A binder at this site on a Gemmatimonadota dihydroorotase faces a mixed chemical problem. Nonpolar side chains sit among acidic and basic ones on helices and loops, so covering the greasy patches also means accommodating nearby charges. All structures and binding effects here were computational predictions, with no experimental measurement behind them.

Target sequence: MTTTVRVFVNGRGLDAPAGGTALDAVSVHSSADAAAVHEGRLLVTDSRGLPVPADTPLFNGALFRLIPNRERDAADPATQFDS

Starting antibody Fv: VH: QVQLVQSGAEVKKPGSSVKVSCKASGGTFRYYFVGWVRQAPGQGLEWVGSVSQFLDKANYARKFQGRVTITADKSSNIAYMELTSLRFEDTAVYYCARYSGYSKALLSEQERDQFGVWGQGTTVTVSS VL: QSALTQPPSASGSPGQSVTISCTGTYNNIGNRKYVSWYQQHAGKVPKLMIFEDSERPSGVPDRFSGSKSGNTASLTVSGLQAEDEADYYCSSRASNRISRVFGGGTKLTVL

A model of the two together, with the target as the first chain:
């Protein structure tokens, strides 16, 4: 039994935990990108280019790409009304 | 189907502290934020703060900063909210709720970026 | 004080339509921030009625609809029924995209 699966994020191969999810694979790829996915600034797409849930189970050979979440592109860097 | 089960009611004196727990069953907090929302008697819903187990990071409403600590236990599916220096106006029902910052299209309706899954609530009464 | 402003009450007769407003700012509604709506019957936990401005969860009747224009979101309840009598809250997110805010709530009375 293997403890990792081989997956691809933005065309780069990596080993992610067996039993992990797309978010875990993105975390191995880039902690900053994983935070962006978790917070909804990036979407994860599969090999068909369709968005998938961040908790999508992994399998060997899974292909993911990270794309901007257009619904959140208009971030406001100015003042916030709460912290 | 995920359920959030909260700890039981508490009666506390002014100046003391309370710690409320929220356990996920049939699901996980790992990929979500856990938010805490309170409601004083006859009043509206008020966001207290949220925690991300994944980011190991909490955010609090300004009103509660300095008095609240929200945590999530990485080894279990339990989140906690601790409120200190209790006042009479802290008497409220405290709800936990799970949400995701991840956008909509392929998440279940309970997991989208709004509060779709709620705990049953924990009544905290501050009384002398 | 709430950063989202709702009327404290609204009313309608059975079969009529009522619209509840939720007014915020560019930073919490108008800047592509999703709004959700919650229904709460007395003594019950809140229930999600509308998410992502206008989407309905499974099991929510289609007489509940949401819309948004500028800095104002709206919940419309058409074909009013007695069980619609409840408190309704809007919610959005702060500019940091993590923090949440609720409106002050609207008590809907069915006459």
């Amino acid at each position: 039994m293997t403890t990792t699966v081989r997956v691809f994020v933005n065309g780069r191969g990596l080993d992610a935990p067996a039993g992990g999810t797309a978010l875990d694979a993105v975390s191995v790829h880039s902690s900053a990108d994983a935070a962006a996915v978790h917070e909804g600034r990036l979407l994860v797409t599969d090999s068909r280019g369709l968005p998938v849930p961040a908790d999508t189970p992994l399998f060997n050979g899974a292909l993911f790409r990270l794309i901007p979440n257009r619904e959140r592109d208009a971030a406001d860097p100015a003042t916030q009304f709460d912290s | 189907q995920v359920q959030l089960v909260q700890s039981g009611a508490e009666v506390k004196k002014p100046g003391s502290s309370v710690k409320v727990s929220c356990k996920a069953s049939g699901g996980t907090f790992r990929y979500y934020f856990v938010g805490w929302v309170r409601q004083a008697p006859g009043q509206g819903l008020e966001w207290v703060g949220s925690v991300s187990q994944f980011l190991d990071k909490a955010n609090y409403a300004r009103k509660f900063q300095g008095r609240v600590t929200i945590t999530a236990d990485k080894s279990s599916n339990i989140a906690y909210m601790e409120l200190t220096s209790l006042r009479f106006e802290d008497t409220a029902v405290y709800y936990c709720a799970r949400y995701s910052g991840y956008s909509k299209a392929l998440l279940s309706e309970q997991e989208r970026d709004q509060f779709g899954v709620w705990g049953q609530g924990t009544t905290v009464t501050v009384s002398s | 004080q709430s950063a989202l402003t709702q009327p404290p009450s609204a009313s309608g007769s059975p079969g009529q339509s009522v619209t509840i407003s939720c007014t915020g700012t560019y930073n919490n509604i108008g800047n592509r921030k999703y709004v959700s709506w919650y229904q709460q019957h007395a003594g019950k936990v809140p229930k999600l009625m509308i998410f992502e401005d206008s989407e309905r969860p499974s099991g929510v009747p289609d007489r509940f609809s949401g819309s948004k224009s500028g800095n104002t979101a709206s919940l419309t309840v058409s074909g009013l029924q007695a069980e619609d009598e409840a408190d309704y809250y809007c919610s959005s997110r702060a500019s940091n995209r993590i923090s949440r805010v609720f409106g002050g709530g609207t008590k809907l009375t069915v006459l």

Residues are numbered sequentially along each chain, and the antibody's are labelled heavy or light. Each mutant was made from, and compared with, the baseline, meaning the best design up to that point.

## Mutant 1

With heavy G101S and light R97S, the binder ranked above the starting design in predicted binding. In CDR-H3, the serine packed against target E39, replacing the glycine's backbone hydrogen bond to target R72. In CDR-L3, the arginine had pressed against that same R72, whereas the serine only grazed target E39. Relief of charge repulsion may have helped, though neither mutation was tested alone. Both entered the baseline.

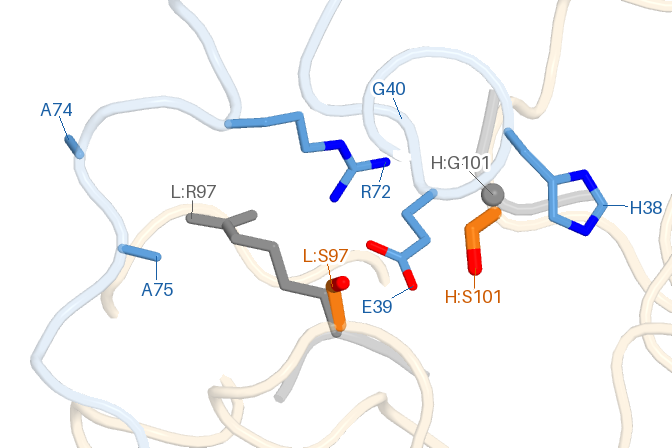
Light R97S and heavy G101S near target E39 and R72, with old side chains gray, new ones orange and target residues blue. Here and below, any dashes link polar atoms that lie close in one sampled model; the text goes by what most predictions agree on, which may be fewer bonds.

## Mutant 2

With heavy Y31Q/A105S and light R93Y, the binder was predicted to bind much less tightly. No reliable pose emerged. Heavy Y31, in CDR-H1, had hydrogen-bonded to target T21 and lain against target L23 and D55, so losing its ring was a plausible cost. Heavy A105 had been peripheral, and light R93 had touched target R72.

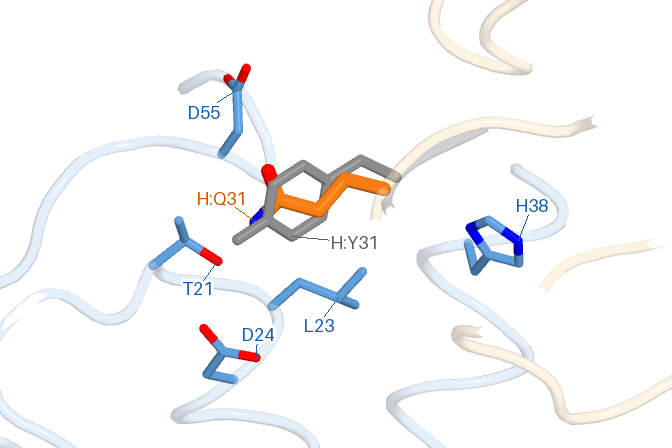
Heavy Y31Q, overlaid on the baseline pose, near target T21, L23 and D55.

## Mutant 3

Heavy F33Q/S101T/L107K was predicted to be strongly affinity-reducing. The model could not place this mutant with confidence. Heavy F33 had rested on target H38 and heavy S101 on target E39, while heavy L107 made little contact. The lost ring or threonine's extra methyl may have disturbed that packing.

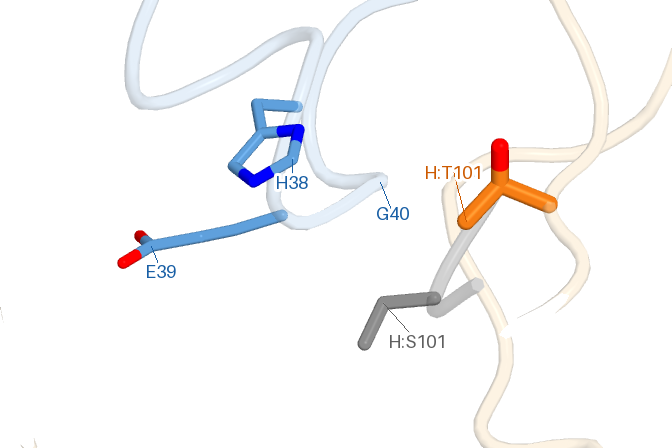
Heavy S101T, overlaid on the baseline pose, beside target H38, E39 and G40.

## Mutant 4

With heavy F54W/L55K and light S95N, the predicted binding ranked below the baseline. In CDR-H2, tryptophan kept phenylalanine's contacts with target L23, A34 and H38 and added S27. Lysine formed a salt bridge with target E39 but gave up leucine's packing on target A35 and H38. Light S95N lost hydrogen bonds to target T79. The new charge pair apparently did not repay these losses.

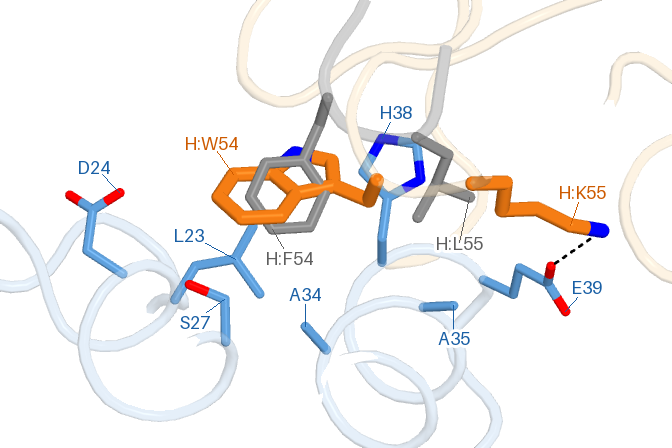
Heavy F54W/L55K facing target L23, A34, A35, H38 and E39.

## Mutant 5

With heavy F33W/F54V and light R93G, the modelled binding was far weaker. No trustworthy complex was obtained. Both phenylalanines had packed on target H38, and enlarging one while shrinking the other may have spoiled the fit. The glycine also removed the side chain that had touched target R72.

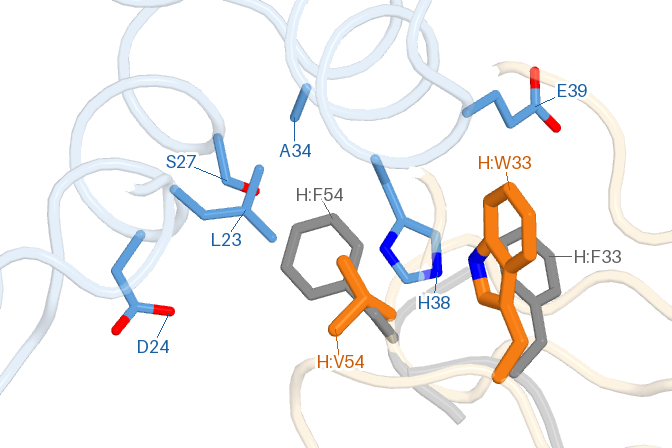
Heavy F33W/F54V, overlaid on the baseline pose, around target L23, A34 and H38.

## Mutant 6

Heavy R30K/L55P cut predicted affinity sharply. The pose was left uncertain. Heavy R30 had formed a salt bridge with target D24, and lysine kept the charge with less reach. Proline replaced the leucine covering target A35, H38 and E39, and may also have strained CDR-H2.

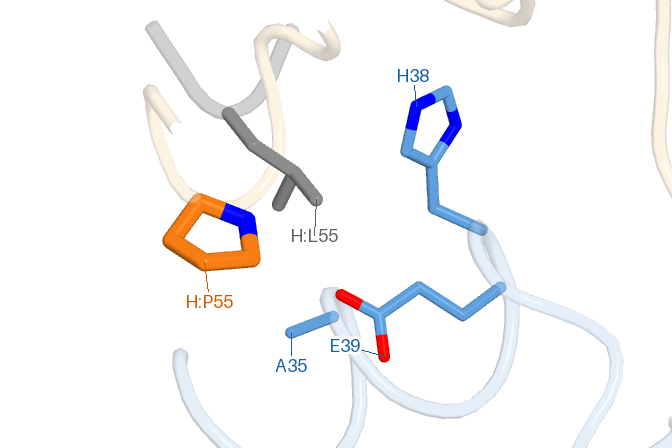
Heavy L55P beside target A35, H38 and E39.

## Mutant 7

Heavy Y31W/Y102D with light S95N placed the binder below the baseline in the predictions. Tryptophan still packed on target L23 and D55 but lacked the hydrogen bond to target T21. Heavy Y102 had covered target V37, G40 and A54, a nonpolar patch ill suited to aspartate, which merely brushed target R72. Light S95N again lost its bonds to target T79.

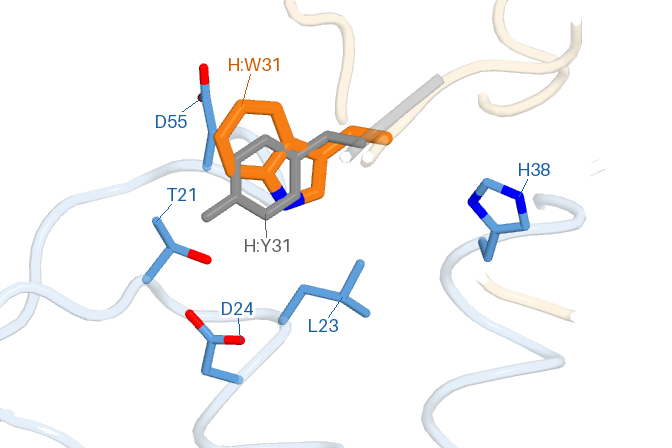
Heavy Y31W near target T21, L23 and D55.

## Mutant 8

With light R93N/I98L, the binder was expected to bind less tightly. Asparagine removed a like charge near target R72 but also most of the contact with it. Leucine failed to keep isoleucine's packing on target E39. Lost packing in CDR-L3 may have outweighed any electrostatic relief.

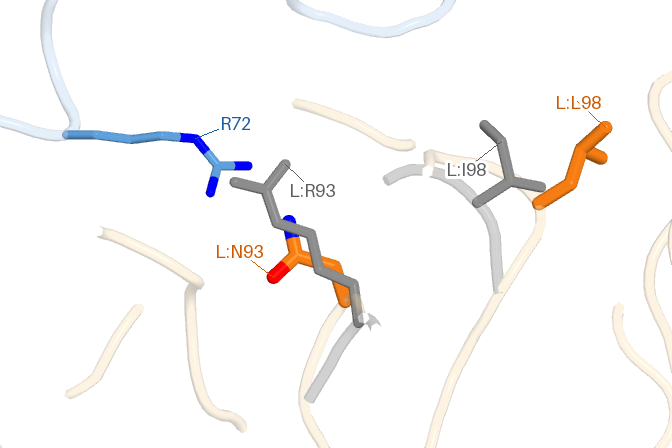
Light R93N/I98L near target R72, with the baseline binder overlaid on the new pose.

## Mutant 9

Heavy Y32S with light R93Y/I98R was computed to be affinity-reducing. The pose shifted. Light Y93 left target R72 and only skimmed T79, while light R98 found no stable partner, although the isoleucine had touched the acidic target E39. Heavy position 32 just grazed target H38 before and after.

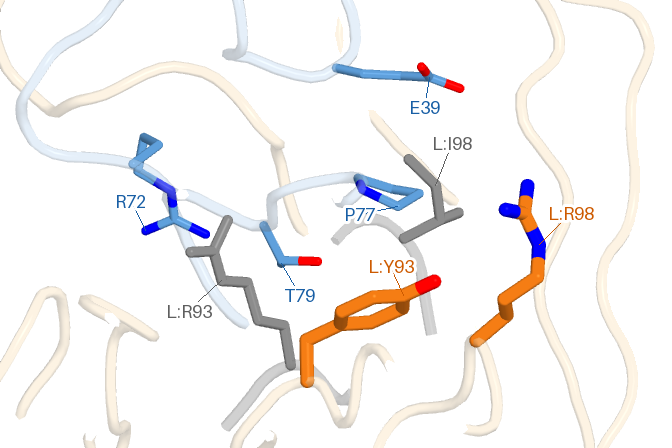
Light R93Y/I98R with target E39, R72 and T79.

## Mutant 10

With heavy L106W and light R100Q, the binder ranked above the baseline in predicted binding. Leucine had made only glancing contacts, whereas tryptophan packed on target P51. Light position 100 stayed marginal. The pose shifted, giving hydrogen bonds from heavy Y32 to target D55 and from heavy S101 to the backbone of target H38 and G40. The benefit may have come partly from this reseating. Both mutations were kept.

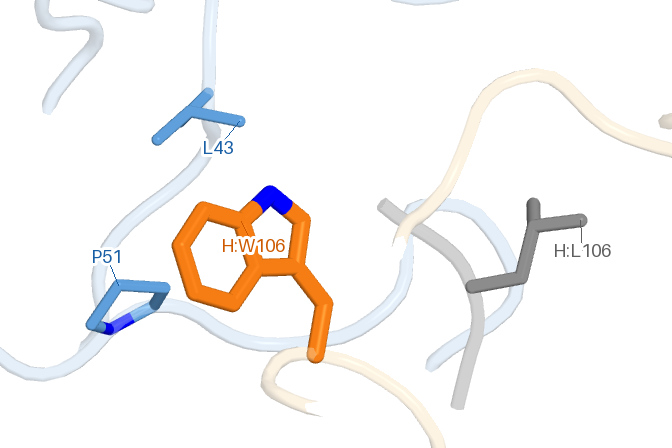
Heavy L106W near target L43 and P51, with the previous binder overlaid on the new pose.

## Mutant 11

With heavy S103G and light R32G/K33H, predicted binding was much weaker. No dependable pose was found. In CDR-L1, light R32 had packed on target A78, and light K33 had touched target F81 and hydrogen-bonded to the backbone of target A78 and Q80. Heavy S103 had lacked a steady partner. The glycines may also have loosened their loops.

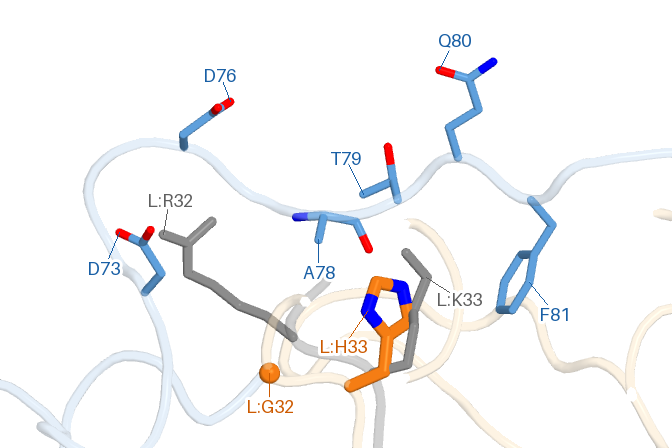
Light R32G/K33H, overlaid on the baseline pose, near target A78, Q80 and F81.

## Mutant 12

Heavy W106G/E111L/F115T was predicted to be affinity-enhancing. Glycine gave up tryptophan's packing on target P51 but made a backbone-to-backbone hydrogen bond with target A54, suggesting that bulk there was dispensable. Heavy L111 packed on target D55, where a glutamate would risk repulsion; the old side chain had touched target P53. Heavy position 115 stayed out of contact. Nearby, heavy Y31 switched its hydrogen bond from target D24 to T21, and heavy Y32 lost its bond to target D55. All three mutations joined the baseline.

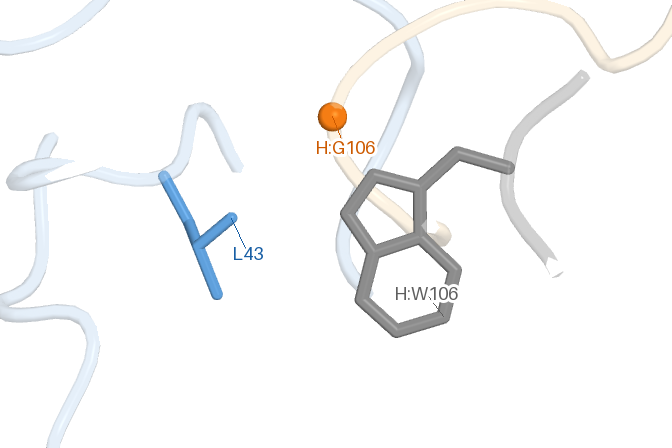
Heavy W106G near target L43, with the previous binder overlaid on the new pose.

## Mutant 13

Heavy R30S/S108G with light S99R ranked far below the baseline in the predictions. Its placement was unresolved. The mutations removed the heavy R30 salt bridge to target D24 and the hydroxyl of heavy S108, a residue that had hydrogen-bonded to target D55. They also put a bulky charge where light S99 had met target F81. Any of these could have contributed.

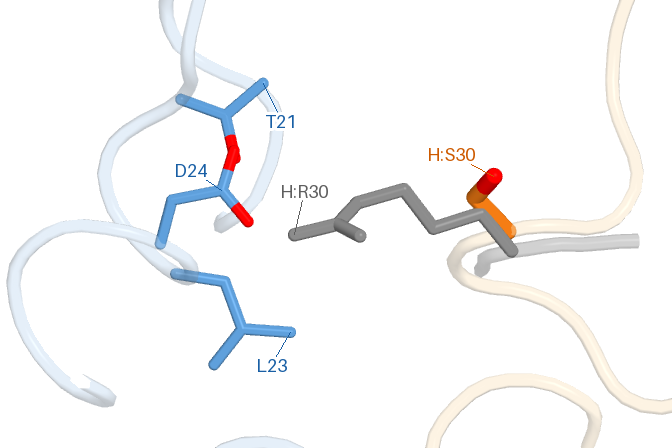
Heavy R30S near target T21, L23 and D24.

## Mutant 14

With heavy Y102D/S103W, the binder was modelled to bind far less tightly. Tyrosine had packed on target V37, H38 and A54 and hydrogen-bonded to H38, while serine had lightly touched target L43, N69 and R72. In the shifted pose, both replacements merely brushed the area of target S30, and heavy S101 lost its contacts with target E39 and R72. As in mutant 7, aspartate seemed a poor substitute for the ring.

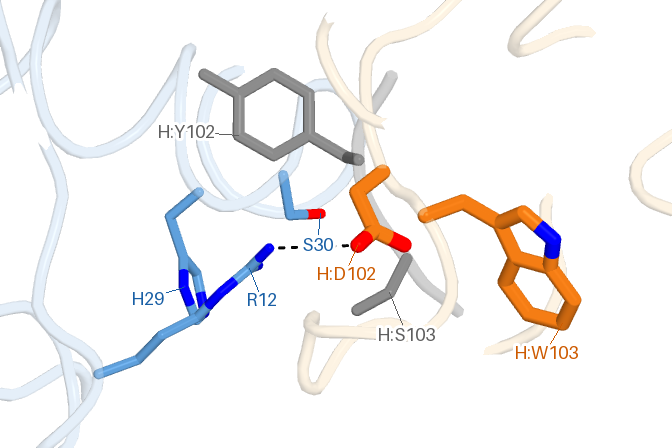
Heavy Y102D/S103W near target H29 and S30, with the baseline binder overlaid on the new pose.

## Mutant 15

Heavy F33Y/D113N with light K33H raised predicted affinity. Tyrosine kept the packing on target H38 and added a hydrogen bond to target E39, a plausible source of the gain. Heavy position 113 had no steady contact either way. Light H33 let go of target A78, Q80 and F81, and light T25 and N27 released target D82. Meanwhile, heavy S101 and Y102 gained hydrogen bonds involving the backbone, with target H38 and R72 respectively. All three mutations were carried forward, so light K33H alone probably did not explain mutant 11.

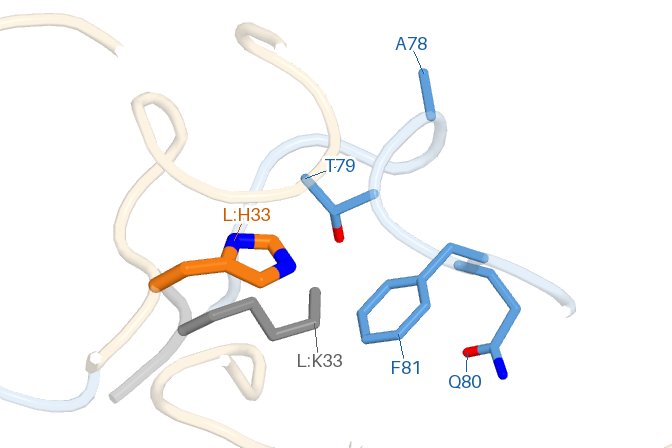
Light K33H near target A78, Q80 and F81.

## Mutant 16

With heavy Y31L/Y33F, the predicted binding ranked far below the baseline. Leucine lost the hydrogen bond to target T21 and most of the packing on target L23 and D55. Phenylalanine stayed on target H38 but could not bond to E39. Hydrogen bonds from heavy S101, Y102 and S103 also disappeared, suggesting that one or both tyrosines helped seat CDR-H3.

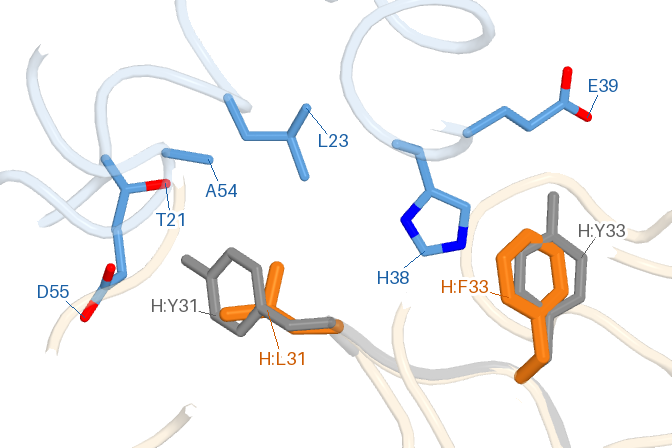
Heavy Y31L/Y33F facing target T21, L23, H38, E39 and D55.

## Mutant 17

With heavy A105P and light N27F, the binder was expected to bind much less tightly. Alanine had packed on target L43 and P51, but proline kept only P51, and the pose shifted. Light position 27 remained peripheral. Proline may have distorted CDR-H3, though the contacts alone did not explain so large a drop.

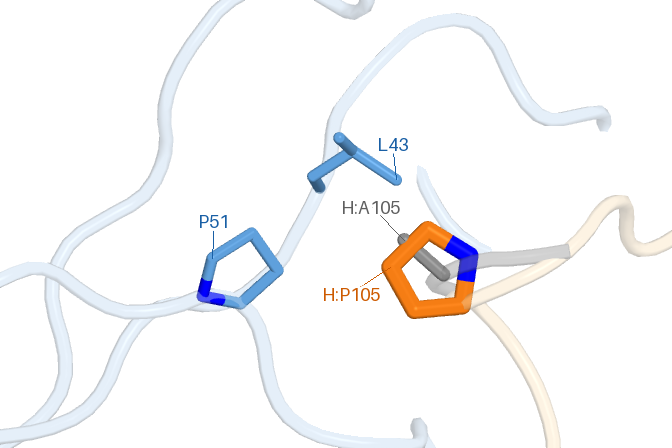
Heavy A105P beside target L43 and P51.

## Final design

Mutant 15 was the best overall, with a confidently modelled interface and predicted binding far above the start. It carried heavy F33Y/G101S/L106G/E111L/D113N/F115T and light K33H/R97S/R100Q.

Final sequence: VH: QVQLVQSGAEVKKPGSSVKVSCKASGGTFRYYYVGWVRQAPGQGLEWVGSVSQFLDKANYARKFQGRVTITADKSSNIAYMELTSLRFEDTAVYYCARYSSYSKAGLSEQLRNQTGVWGQGTTVTVSS VL: QSALTQPPSASGSPGQSVTISCTGTYNNIGNRHYVSWYQQHAGKVPKLMIFEDSERPSGVPDRFSGSKSGNTASLTVSGLQAEDEADYYCSSRASNSISQVFGGGTKLTVL

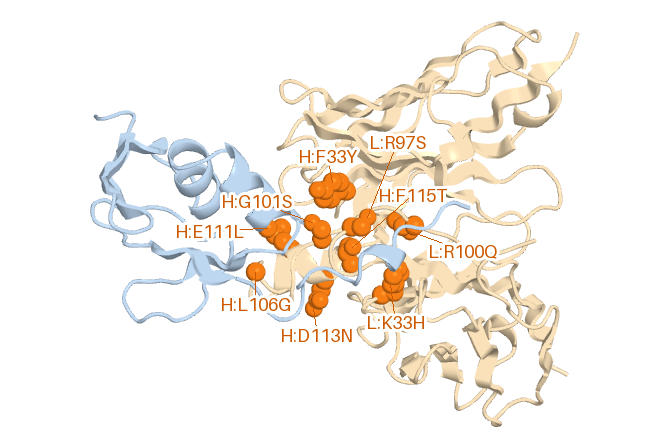
The final complex, with the target pale blue, the binder pale orange and side chains that differ from the start as orange spheres.

## What the target wanted

The predictions favored aromatic and nonpolar packing around target H38, edged with hydrogen bonds. Tyrosine suited heavy 31 (target T21, L23 and D55), heavy 33 (target H38 and E39) and heavy 102 (target V37, H38 and A54). Heavy F54 and L55 covered the neighboring helical surface, and heavy R30 paired with target D24.

Elsewhere in CDR-H3, the favored design used small residues: heavy S101 at target H38 and E39, heavy A105 at target L43 and P51, heavy G106 at target A54, and heavy S108 at target D55, which heavy L111 also covered. Light Y34 and E52 met target R72 with a hydrogen bond and a salt bridge.

Because mutations always came in groups, the cautions are inferences. The predictions argued against replacing the heavy R30 or Y31 side chains, aspartate at heavy 102, proline at heavy 55 or 105, and trading packing for a salt bridge. They also gave no support to removing every like charge near target R72: light R97S was part of a gain, but every mutant replacing light R93 fared worse.